# Reading a nanobody interface on a SPOR domain, one substitution at a time

An arginine on a strand sets the tone of this site. Two more arginines lie close by, so a patch of positive charge runs beside small, greasy side chains. The target is the SPOR domain-containing protein from Limnohabitans sp. Bal53; SPOR domains are best known for binding peptidoglycan in bacterial cell walls. The binder is a nanobody. Every structure and every binding outcome below is computed, not measured.

Target sequence: MDSVAPAVSADPSRFDYPDDGRRRVIQVGVFVENSQARSLRQRLLRNGIATLVNVATVQGERSIRIRVGPFTKAAELQSKIDEIKAMGLDARVLTY

Starting nanobody sequence: QVQLQESGGGLVQPGGSLRLSCSASGSLASMSELGWYRQALGKQRELVANIDSDGKTNYIDSVKGRFTISRDNAKNMVYLQMNSLKPEDTAVYFCNAERINSRNLSSSPMYWGQGTQVTVSS

This is the structural model for those sequences.
């Protein structure tokens, strides 16, 4: 049994990101599509943060995945991470 | 809790093909997303491909048109067909599953396999 997941770059608070030309996105979360998720999207929009949204059905329940990006410049990525965290939200970085 | 196990890695010549398989000990139907990541020596783990619960796929640019992700929920399997392999595809490939949370502030639970080595060299 694998008792420890390998370390990945998905920990948004621990590393400076390089300017290596890679695309990165910030995942805010995966939620049931309900009034709370809609309110979160509205709050991001009010703060000037455009979202990438993926909607899917998981065992009959609609889910919404909220991401921000993509970013190719480390400074823009870090600035947006800081904005999202300042709103009290999660900011998991995924590298493409 | 879901356990993931990859297979199908190996040594292949440039231009060759491999099919990676990932078996799960539990139901994959409850996962919001399944994926393959890879990690080359000395590099960060990067996404390769993912597939959501509705079958929508995404690929990183460097593998588009060459790699195909698919899932078989009845068999609890995820596959990655890799064609036209290049030396830069050399890496350990990891199967990944992400579970939906109701509204969690922290990241959704993710499960990882142990990885399978793919080596592309002449």
């Amino acid at each position: 049994m694998d008792s420890v997941a390998p370390a990945v770059s998905a920990d948004p608070s621990r590393f400076d990101y390089p300017d290596d030309g890679r695309r990165r996105v910030i995942q805010v979360g995966v939620f049931v599509e309900n009034s709370q998720a809609r309110s979160l999207r509205q709050r991001l929009l009010r703060n000037g943060i455009a979202t990438l949204v993926n909607v899917a059905t998981v065992q009959g329940e609609r889910s919404i995945r909220i991401r921000v990006g993509p970013f190719t410049k480390a400074a823009e990525l870090q600035s947006k991470i800081d904005e999202i965290k300042a709103m009290g939200l999660d900011a998991r970085v995924l590298t493409y | 809790q879901v356990q993931l196990q990859e297979s199908g890695g190996g040594l292949v010549q440039p231009g060759g093909s491999l099919r990676l398989s990932c078996s799960a000990s539990g139901s994959l139907a409850s996962m919001s997303e399944l994926g393959w990541y890879r990690q080359a020596l000395g590099k960060q783990r990067e996404l390769v491909a993912n597939i959501d619960s509705d079958g929508k796929t995404n690929y990183i640019d460097s593998v588009k048109g060459r790699f195909t992700i698919s899932r078989d929920n009845a068999k609890n399997m995820v596959y990655l067909q890799m064609n036209s392999l290049k030396p830069e595809d050399t890496a350990v490939y990891f199967c990944n599953a992400e579970r939906i949370n109701s509204r969690n502030l922290s990241s959704s639970p993710m499960y990882w396999g142990q990885g399978t080595q793919v080596t592309v060299s002449s």

Residues are numbered sequentially along each chain. The central arginine is the target's R65, with R67 and R92 near it. In the starting model, the binder's E33 in CDR1 forms salt bridges with R65 and R67, while its E98 in CDR3 forms them with R65 and R92. The binder's I100 packs against the target's F31, V32 and S63. In CDR2, S53 and D54 hydrogen-bond to the backbone of the target's T57. Each design below changes the working design, the best one so far. What would you expect each time?

1. What happens if S32, a small polar residue in the binder's CDR1, becomes valine, S32V? This design is expected to be a stronger binder than the starting one, and it becomes the working design. The serine only grazes the target's V30, V58 and R65, whereas the valine packs against V30. Nonpolar contact probably suits this spot better than a hydroxyl. The change has a cost, since E33 loses its salt bridge with R67 while keeping the one with R65.

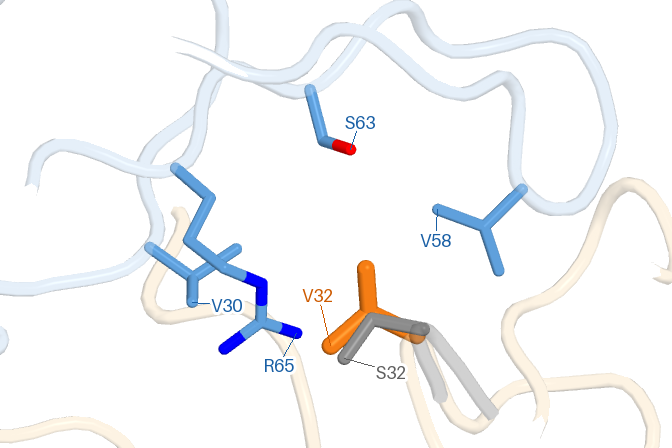
Close-up of S32V with the target's V30, V58, S63 and R65; the old side chain is gray, the new one orange and the target's residues blue. Each close-up shows one of several predicted models, with close polar atoms joined by dashes; some don't hold up in repeat predictions, and the text doesn't count them.

2. Could acidic residues help in two loops at once, with S30D in CDR1 and S102E in CDR3? The modelled interaction gets much weaker, and the working design stays as it was. Before the change, S30 lightly touches the target's V58 and Q59, and S102 lightly touches V32. Afterwards the model finds no placement it can trust, so the new contacts cannot be read. Both substitutions add negative charge, and the target's acidic E61 lies near position 102, so repulsion may contribute. The pair does not show which substitution does the harm.

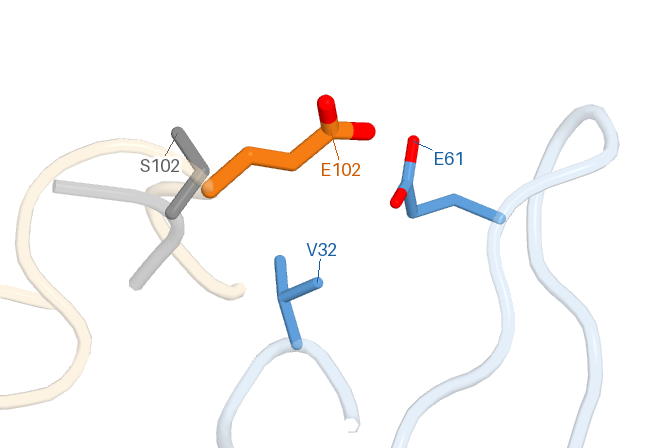
Close-up of S102E, laid onto the earlier design's pose, with the target's V32 and E61.

3. Suppose the valine at position 32 turns polar while a nearby CDR3 residue turns nonpolar: V32N with N101V. Is that a fair trade? The prediction is a far weaker binder, so the substitutions are dropped. In the working design, V32 packs on the target's V30, and N101 makes slight contact with V30, F31 and V32. No reliable pose emerges for the variant. Placing a polar amide where a nonpolar side chain had packed is a plausible part of the problem, but N101V may share the blame.

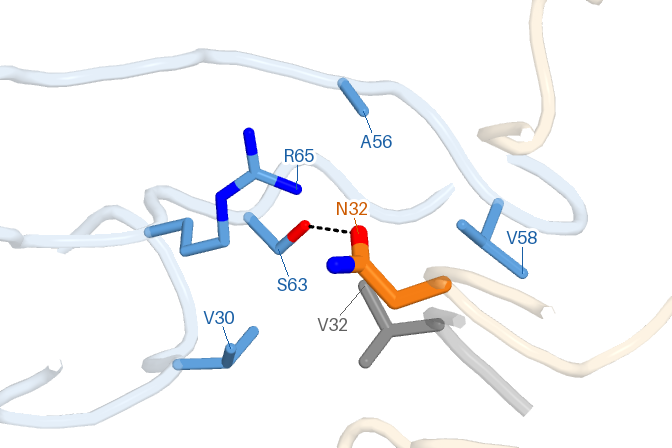
Close-up of V32N with the target's V30, A56, V58, S63 and R65.

4. What if N101 in CDR3 is changed alone, to proline, N101P? This design is expected to be a weaker binder, and the working design is kept. Here a single substitution accounts for the loss. The asparagine's contacts with the target's V30, F31 and V32 are light, so they say little about why it matters. Proline restricts the backbone, which may disturb the loop's shape, though the lack of a dependable pose leaves that unconfirmed.

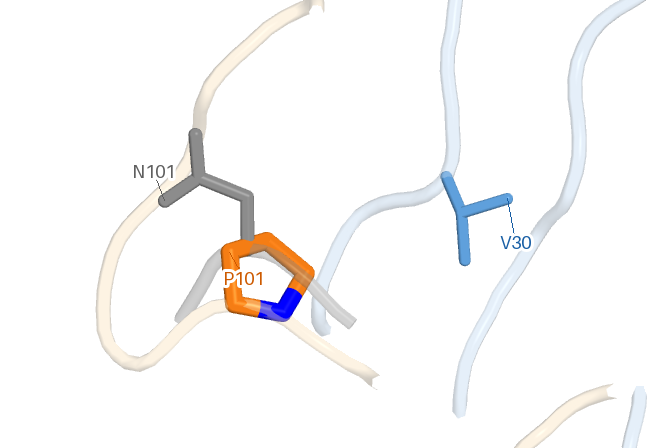
Close-up of N101P with the target's V30.

5. Position 102 returns, this time with a positive charge: S102R, joined by S106G, also in CDR3. Which way does it go? The modelled interaction gets much stronger, and both substitutions enter the working design. R102 forms a salt bridge with the target's E61, where the serine had only brushed V32. G106 lightly touches D90 instead of F31. Elsewhere, N101 now packs on F31, while L105 gives up its packing on F31, Q36 and L40. The opposite charges at R102 and E61 offer a likely reason for the gain, but S106G came along and may contribute.

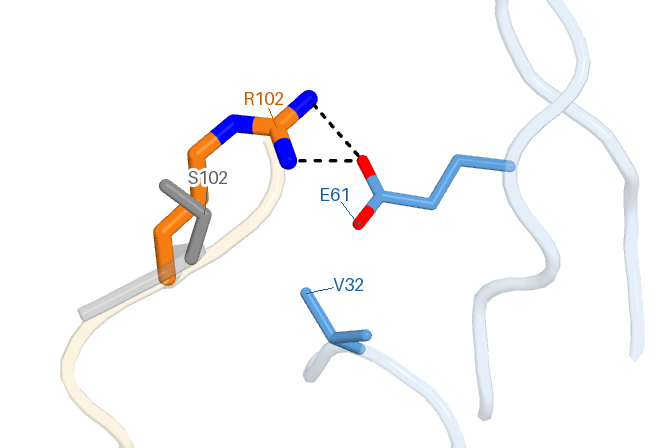
Close-up of S102R with the target's V32 and E61.

6. Now take N58D in CDR2, which swaps a neutral amide for an acid, together with L105P in CDR3. Does the pair earn its place? It is predicted to be a stronger binder, and both substitutions are carried forward. N58 had only skimmed the target's Y96; D58 packs on it, hydrogen-bonds to it and adds a salt bridge with R67. P105 makes slight contact with G88, L89 and D90, where L105 had no steady contact. The binder's Y37 gains a hydrogen bond to R92, and D52 and K56 each gain one to N54. In exchange, E33 no longer packs on R65, though their salt bridge remains, and E98 loses its salt bridge with R65. An acid facing R67 is a sensible explanation, but the pair leaves the credit shared.

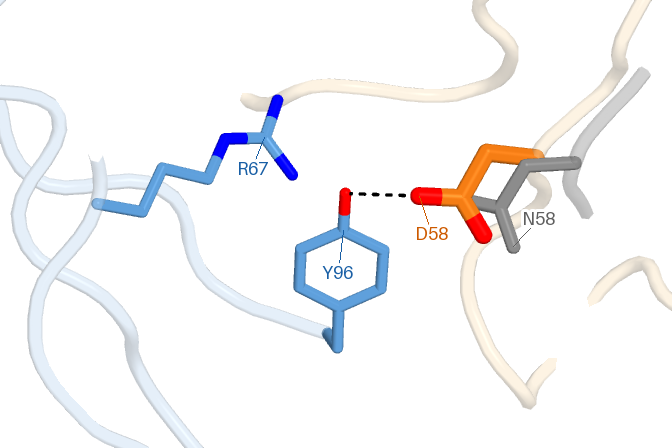
Close-up of N58D with the target's R67 and Y96.

7. Can an aromatic residue stand in for the arginine at position 102? The design combines R102Y with S107V, both in CDR3. Its predicted binding is about level with the working design, which is not replaced. Y102 still packs on the target's V32, and it exchanges the salt bridge with E61 for packing and a hydrogen bond. V107 packs on D90, where S107 had hydrogen-bonded to it. Tyrosine's ability to combine packing with a polar contact may explain why so little changes overall.

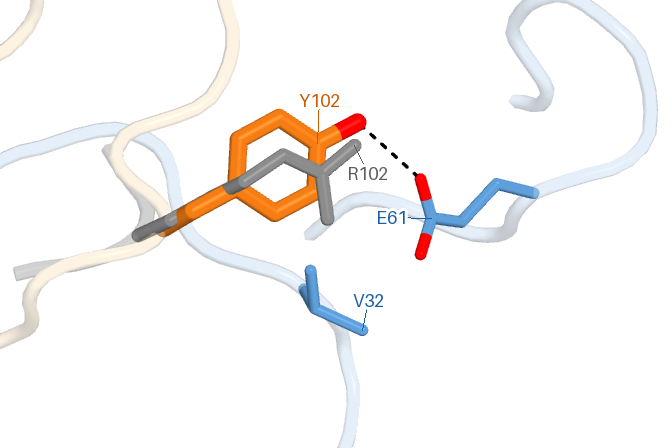
Close-up of R102Y with the target's V32 and E61.

8. If valine works at position 32, would a longer nonpolar side chain work too? Here V32L is paired with S30V, both in CDR1. The expected result is a much weaker binder, and neither substitution is kept. V32 had been packing on the target's V30 and V58, with S30 lightly touching V58 and Q59. The variant has no pose firm enough to show what replaces those contacts. Leucine's extra bulk may fit poorly, but S30V is an equally open suspect.

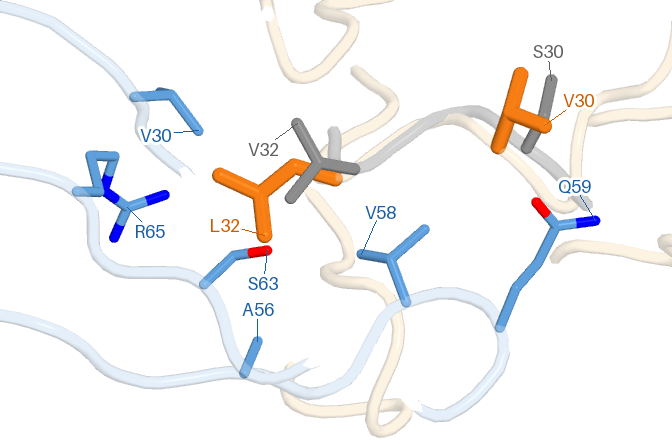
Close-up of V32L and S30V with the target's V30, A56, V58, Q59, S63 and R65.

9. What does one extra methyl group do in CDR2? S53T makes that change, while S107H puts a larger ring in CDR3. The modelled interaction gets far weaker, so the working design stands. Yet T53 retains the hydrogen bond to the backbone of the target's T57 and the packing on V58. H107 keeps its hydrogen bond to D90 and adds packing, and N104 gains packing on Q36. The one listed loss is D54's hydrogen bond to the backbone of T57. That seems too little to explain so large a drop.

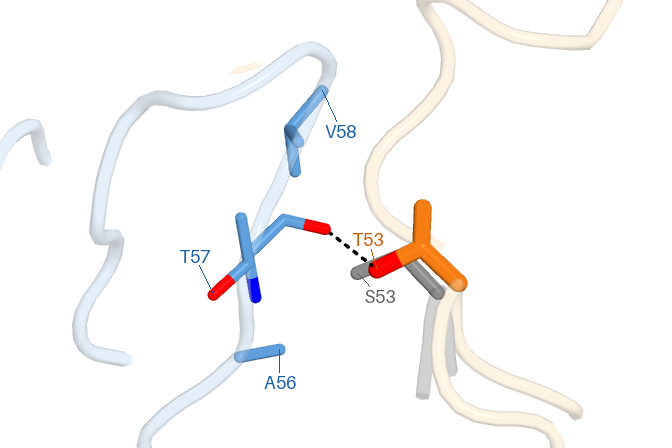
Close-up of S53T with the target's A56, T57 and V58.

10. How much does a formal charge matter at position 98? E98Q removes it and keeps a similar shape, while neighboring R99K keeps its own positive charge; both are in CDR3. This design is expected to be a far weaker binder and is set aside. Q98 still hydrogen-bonds to the target's Q27 but loses the salt bridge with R92. K99 has no steady contact, where R99 had lightly touched V30, and the whole pose shifts. Losing the negative charge opposite R92 probably hurts, although R99K could also play a part.

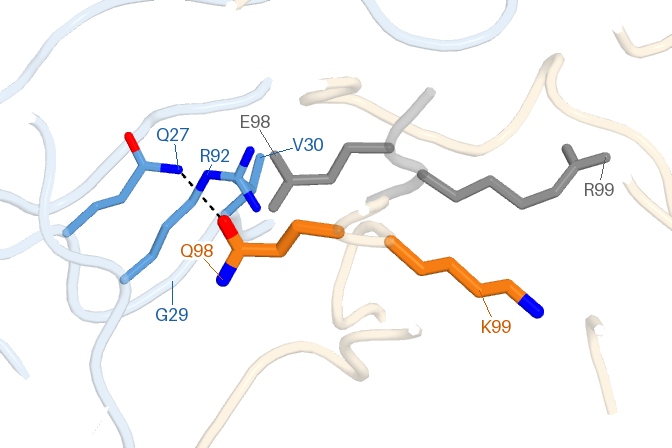
Close-up of E98Q and R99K with the target's Q27, G29, V30 and R92.

11. Will position 53 accept asparagine when nothing else changes, as in S53N? The prediction is a much weaker binder, and serine stays. This result belongs to one substitution, yet the contacts barely hint at it: N53 still hydrogen-bonds to the backbone of the target's T57 and still packs on V58. Asparagine is larger than serine, so limited room is one possibility, but the contacts do not demonstrate it.

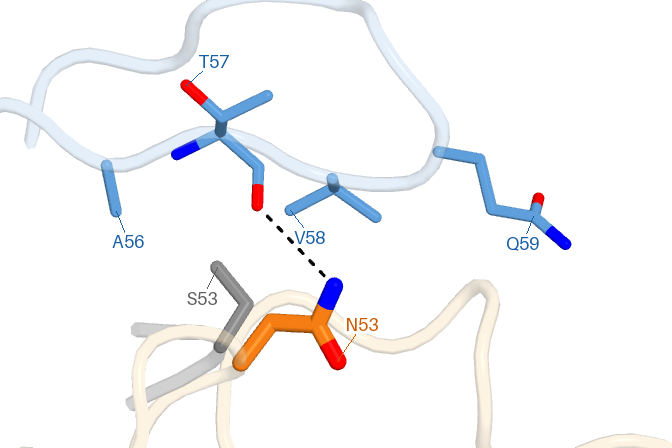
Close-up of S53N with the target's A56, T57, V58 and Q59.

12. Do more aromatic rings bring more binding? Y59F in CDR2 removes a hydroxyl, and N104F in CDR3 adds a ring. Predicted binding hardly moves, so the working design is left alone. F59 touches the target's Y96 as lightly as Y59 did. F104 packs on F31, Q36 and L40, where N104 had barely reached F31 and Q36. The added nonpolar contact brings no visible net benefit, perhaps because burying it offers little at this edge.

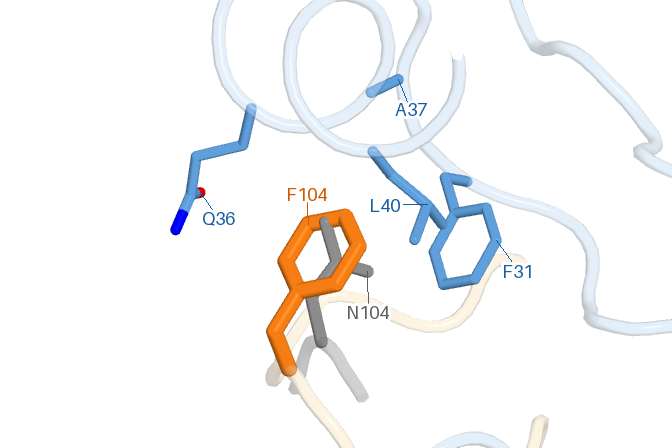
Close-up of N104F with the target's F31, Q36, A37 and L40.

13. Might asparagine at position 53 fare differently with a new partner? S53N returns with S107D in CDR3. The modelled interaction is again far weaker, and the working design does not change. N53 keeps the hydrogen bond to the backbone of the target's T57 but no longer packs on V58. D107 loses the contact S107 had with D90, as might be expected between two acids. E33 gains a salt bridge with R67, without rescuing the design. Since S53N alone already fares badly, S107D cannot be judged separately.

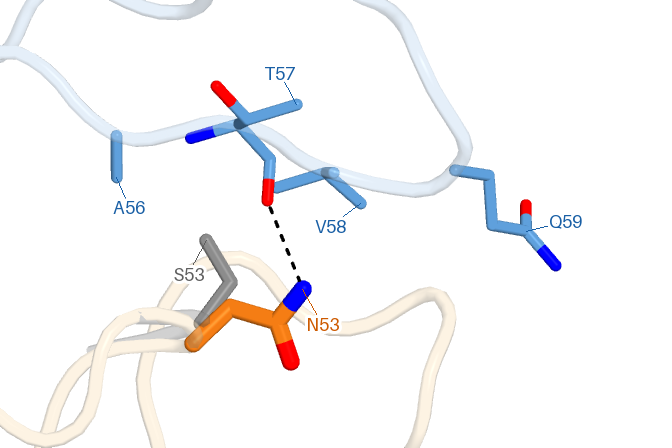
Close-up of S53N with the target's A56, T57, V58 and Q59.

14. Are the two CDR2 aspartates worth keeping? D52G removes one side chain, and D54M replaces the other with a long nonpolar one. This is predicted to be a far weaker binder, so both aspartates remain. D52 had hydrogen-bonded to the target's N54 and packed on A56; G52 has no steady contact. M54 packs on A56 and T57 but lacks D54's hydrogen bond to the backbone of T57. The binder's K56 also ends up near R65, a like charge. Losing two acids beside a positive patch is a reasonable explanation, with their separate shares unknown.

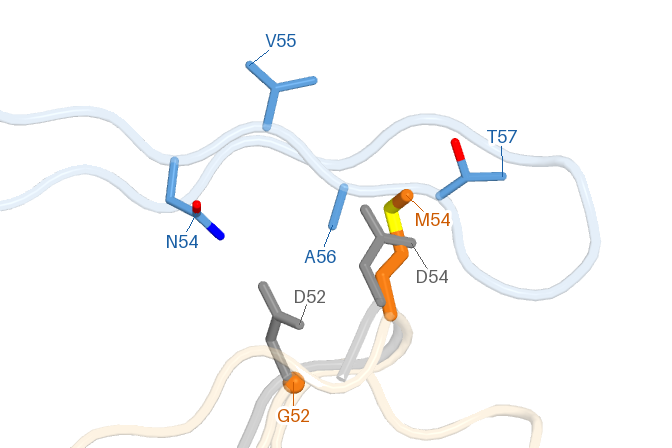
Close-up of D54M and D52G with the target's N54, V55, A56 and T57.

15. Is the acid at position 33 as hard to replace? E33Y tests it with an aromatic residue, alongside S30G, both in CDR1. The design is expected to bind about as well as the working one, which is retained. Y33 gives up the salt bridge with the target's R65 but packs on R65 and V30 and hydrogen-bonds to N54. The binder's N50 gains a hydrogen bond to R65, while V32 loses its packing on V30. G30 touches V58 and Q59 as lightly as S30 did. New contacts may be offsetting the lost charge pair.

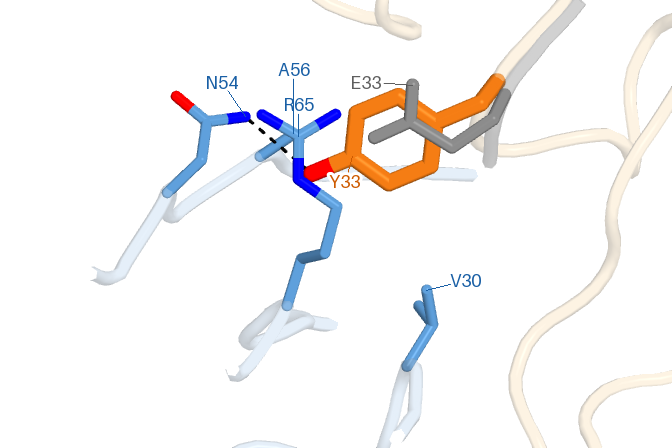
Close-up of E33Y with the target's V30, N54, A56 and R65.

16. Finally, does position 105 in CDR3 need its proline, or will arginine do, P105R? Predicted binding stays about the same, and the proline is kept. P105 lightly touches the target's G88, L89 and D90; R105 instead brushes F31. R102 loses its packing on V32, with no clear effect on the outcome. Both side chains meet the target only lightly, which may be why the exchange matters so little.

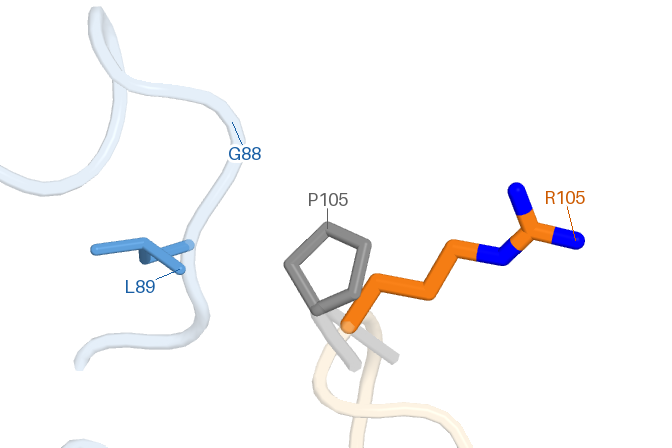
Close-up of P105R with the target's G88 and L89.

The overall best is therefore the design carrying S32V, S102R, S106G, N58D and L105P, predicted to be a far stronger binder than the starting one.

Best nanobody sequence: QVQLQESGGGLVQPGGSLRLSCSASGSLASMVELGWYRQALGKQRELVANIDSDGKTDYIDSVKGRFTISRDNAKNMVYLQMNSLKPEDTAVYFCNAERINRRNPGSSPMYWGQGTQVTVSS

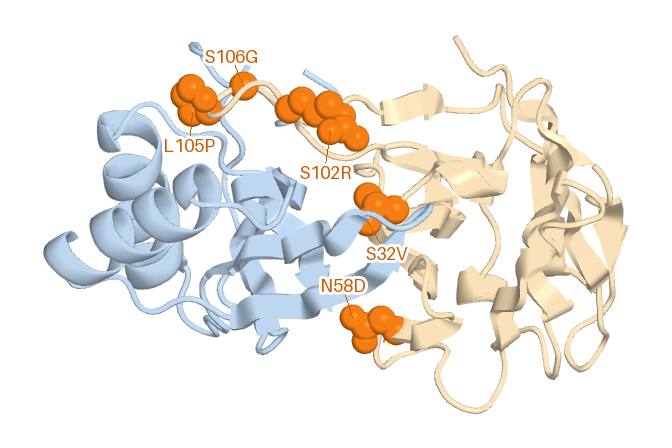
The whole final complex, with the target pale blue, the binder pale orange and the side chains that differ from the start shown as orange spheres.

What does this target want from a binder? The predictions favor acids facing its arginines. E98 meets R92, D58 meets R67, and E33 meets R65. Position 33 also appears to accept tyrosine, whereas replacing E98 went badly, though only alongside R99K. The benefit of D58 remains tied to L105P.

In CDR2, the predictions favor keeping S53, D52 and D54. Serine at position 53 is the firmest lesson: asparagine alone is much worse, and threonine fails in a pair. The two aspartates were only removed together, so either could be the more important.

The target's nonpolar strand surface favors I100, which packs on F31, V32, V58 and S63, and a compact nonpolar residue at position 32. Valine there beats serine on its own, while asparagine and leucine appear only in losing pairs. N101 is best left alone, and proline there is disfavored.

Near the target's E61, position 102 favors arginine, with tyrosine a workable alternative; glutamate is best avoided, though its failure was shared with S30D. Positions 59, 104 and 105 look more forgiving, so extra contact there is a poor guide to gain. The broader advice is to match charge first, keep the close-fitting CDR2 residues small or acidic as they are, and distrust a contact count when the predicted outcome disagrees.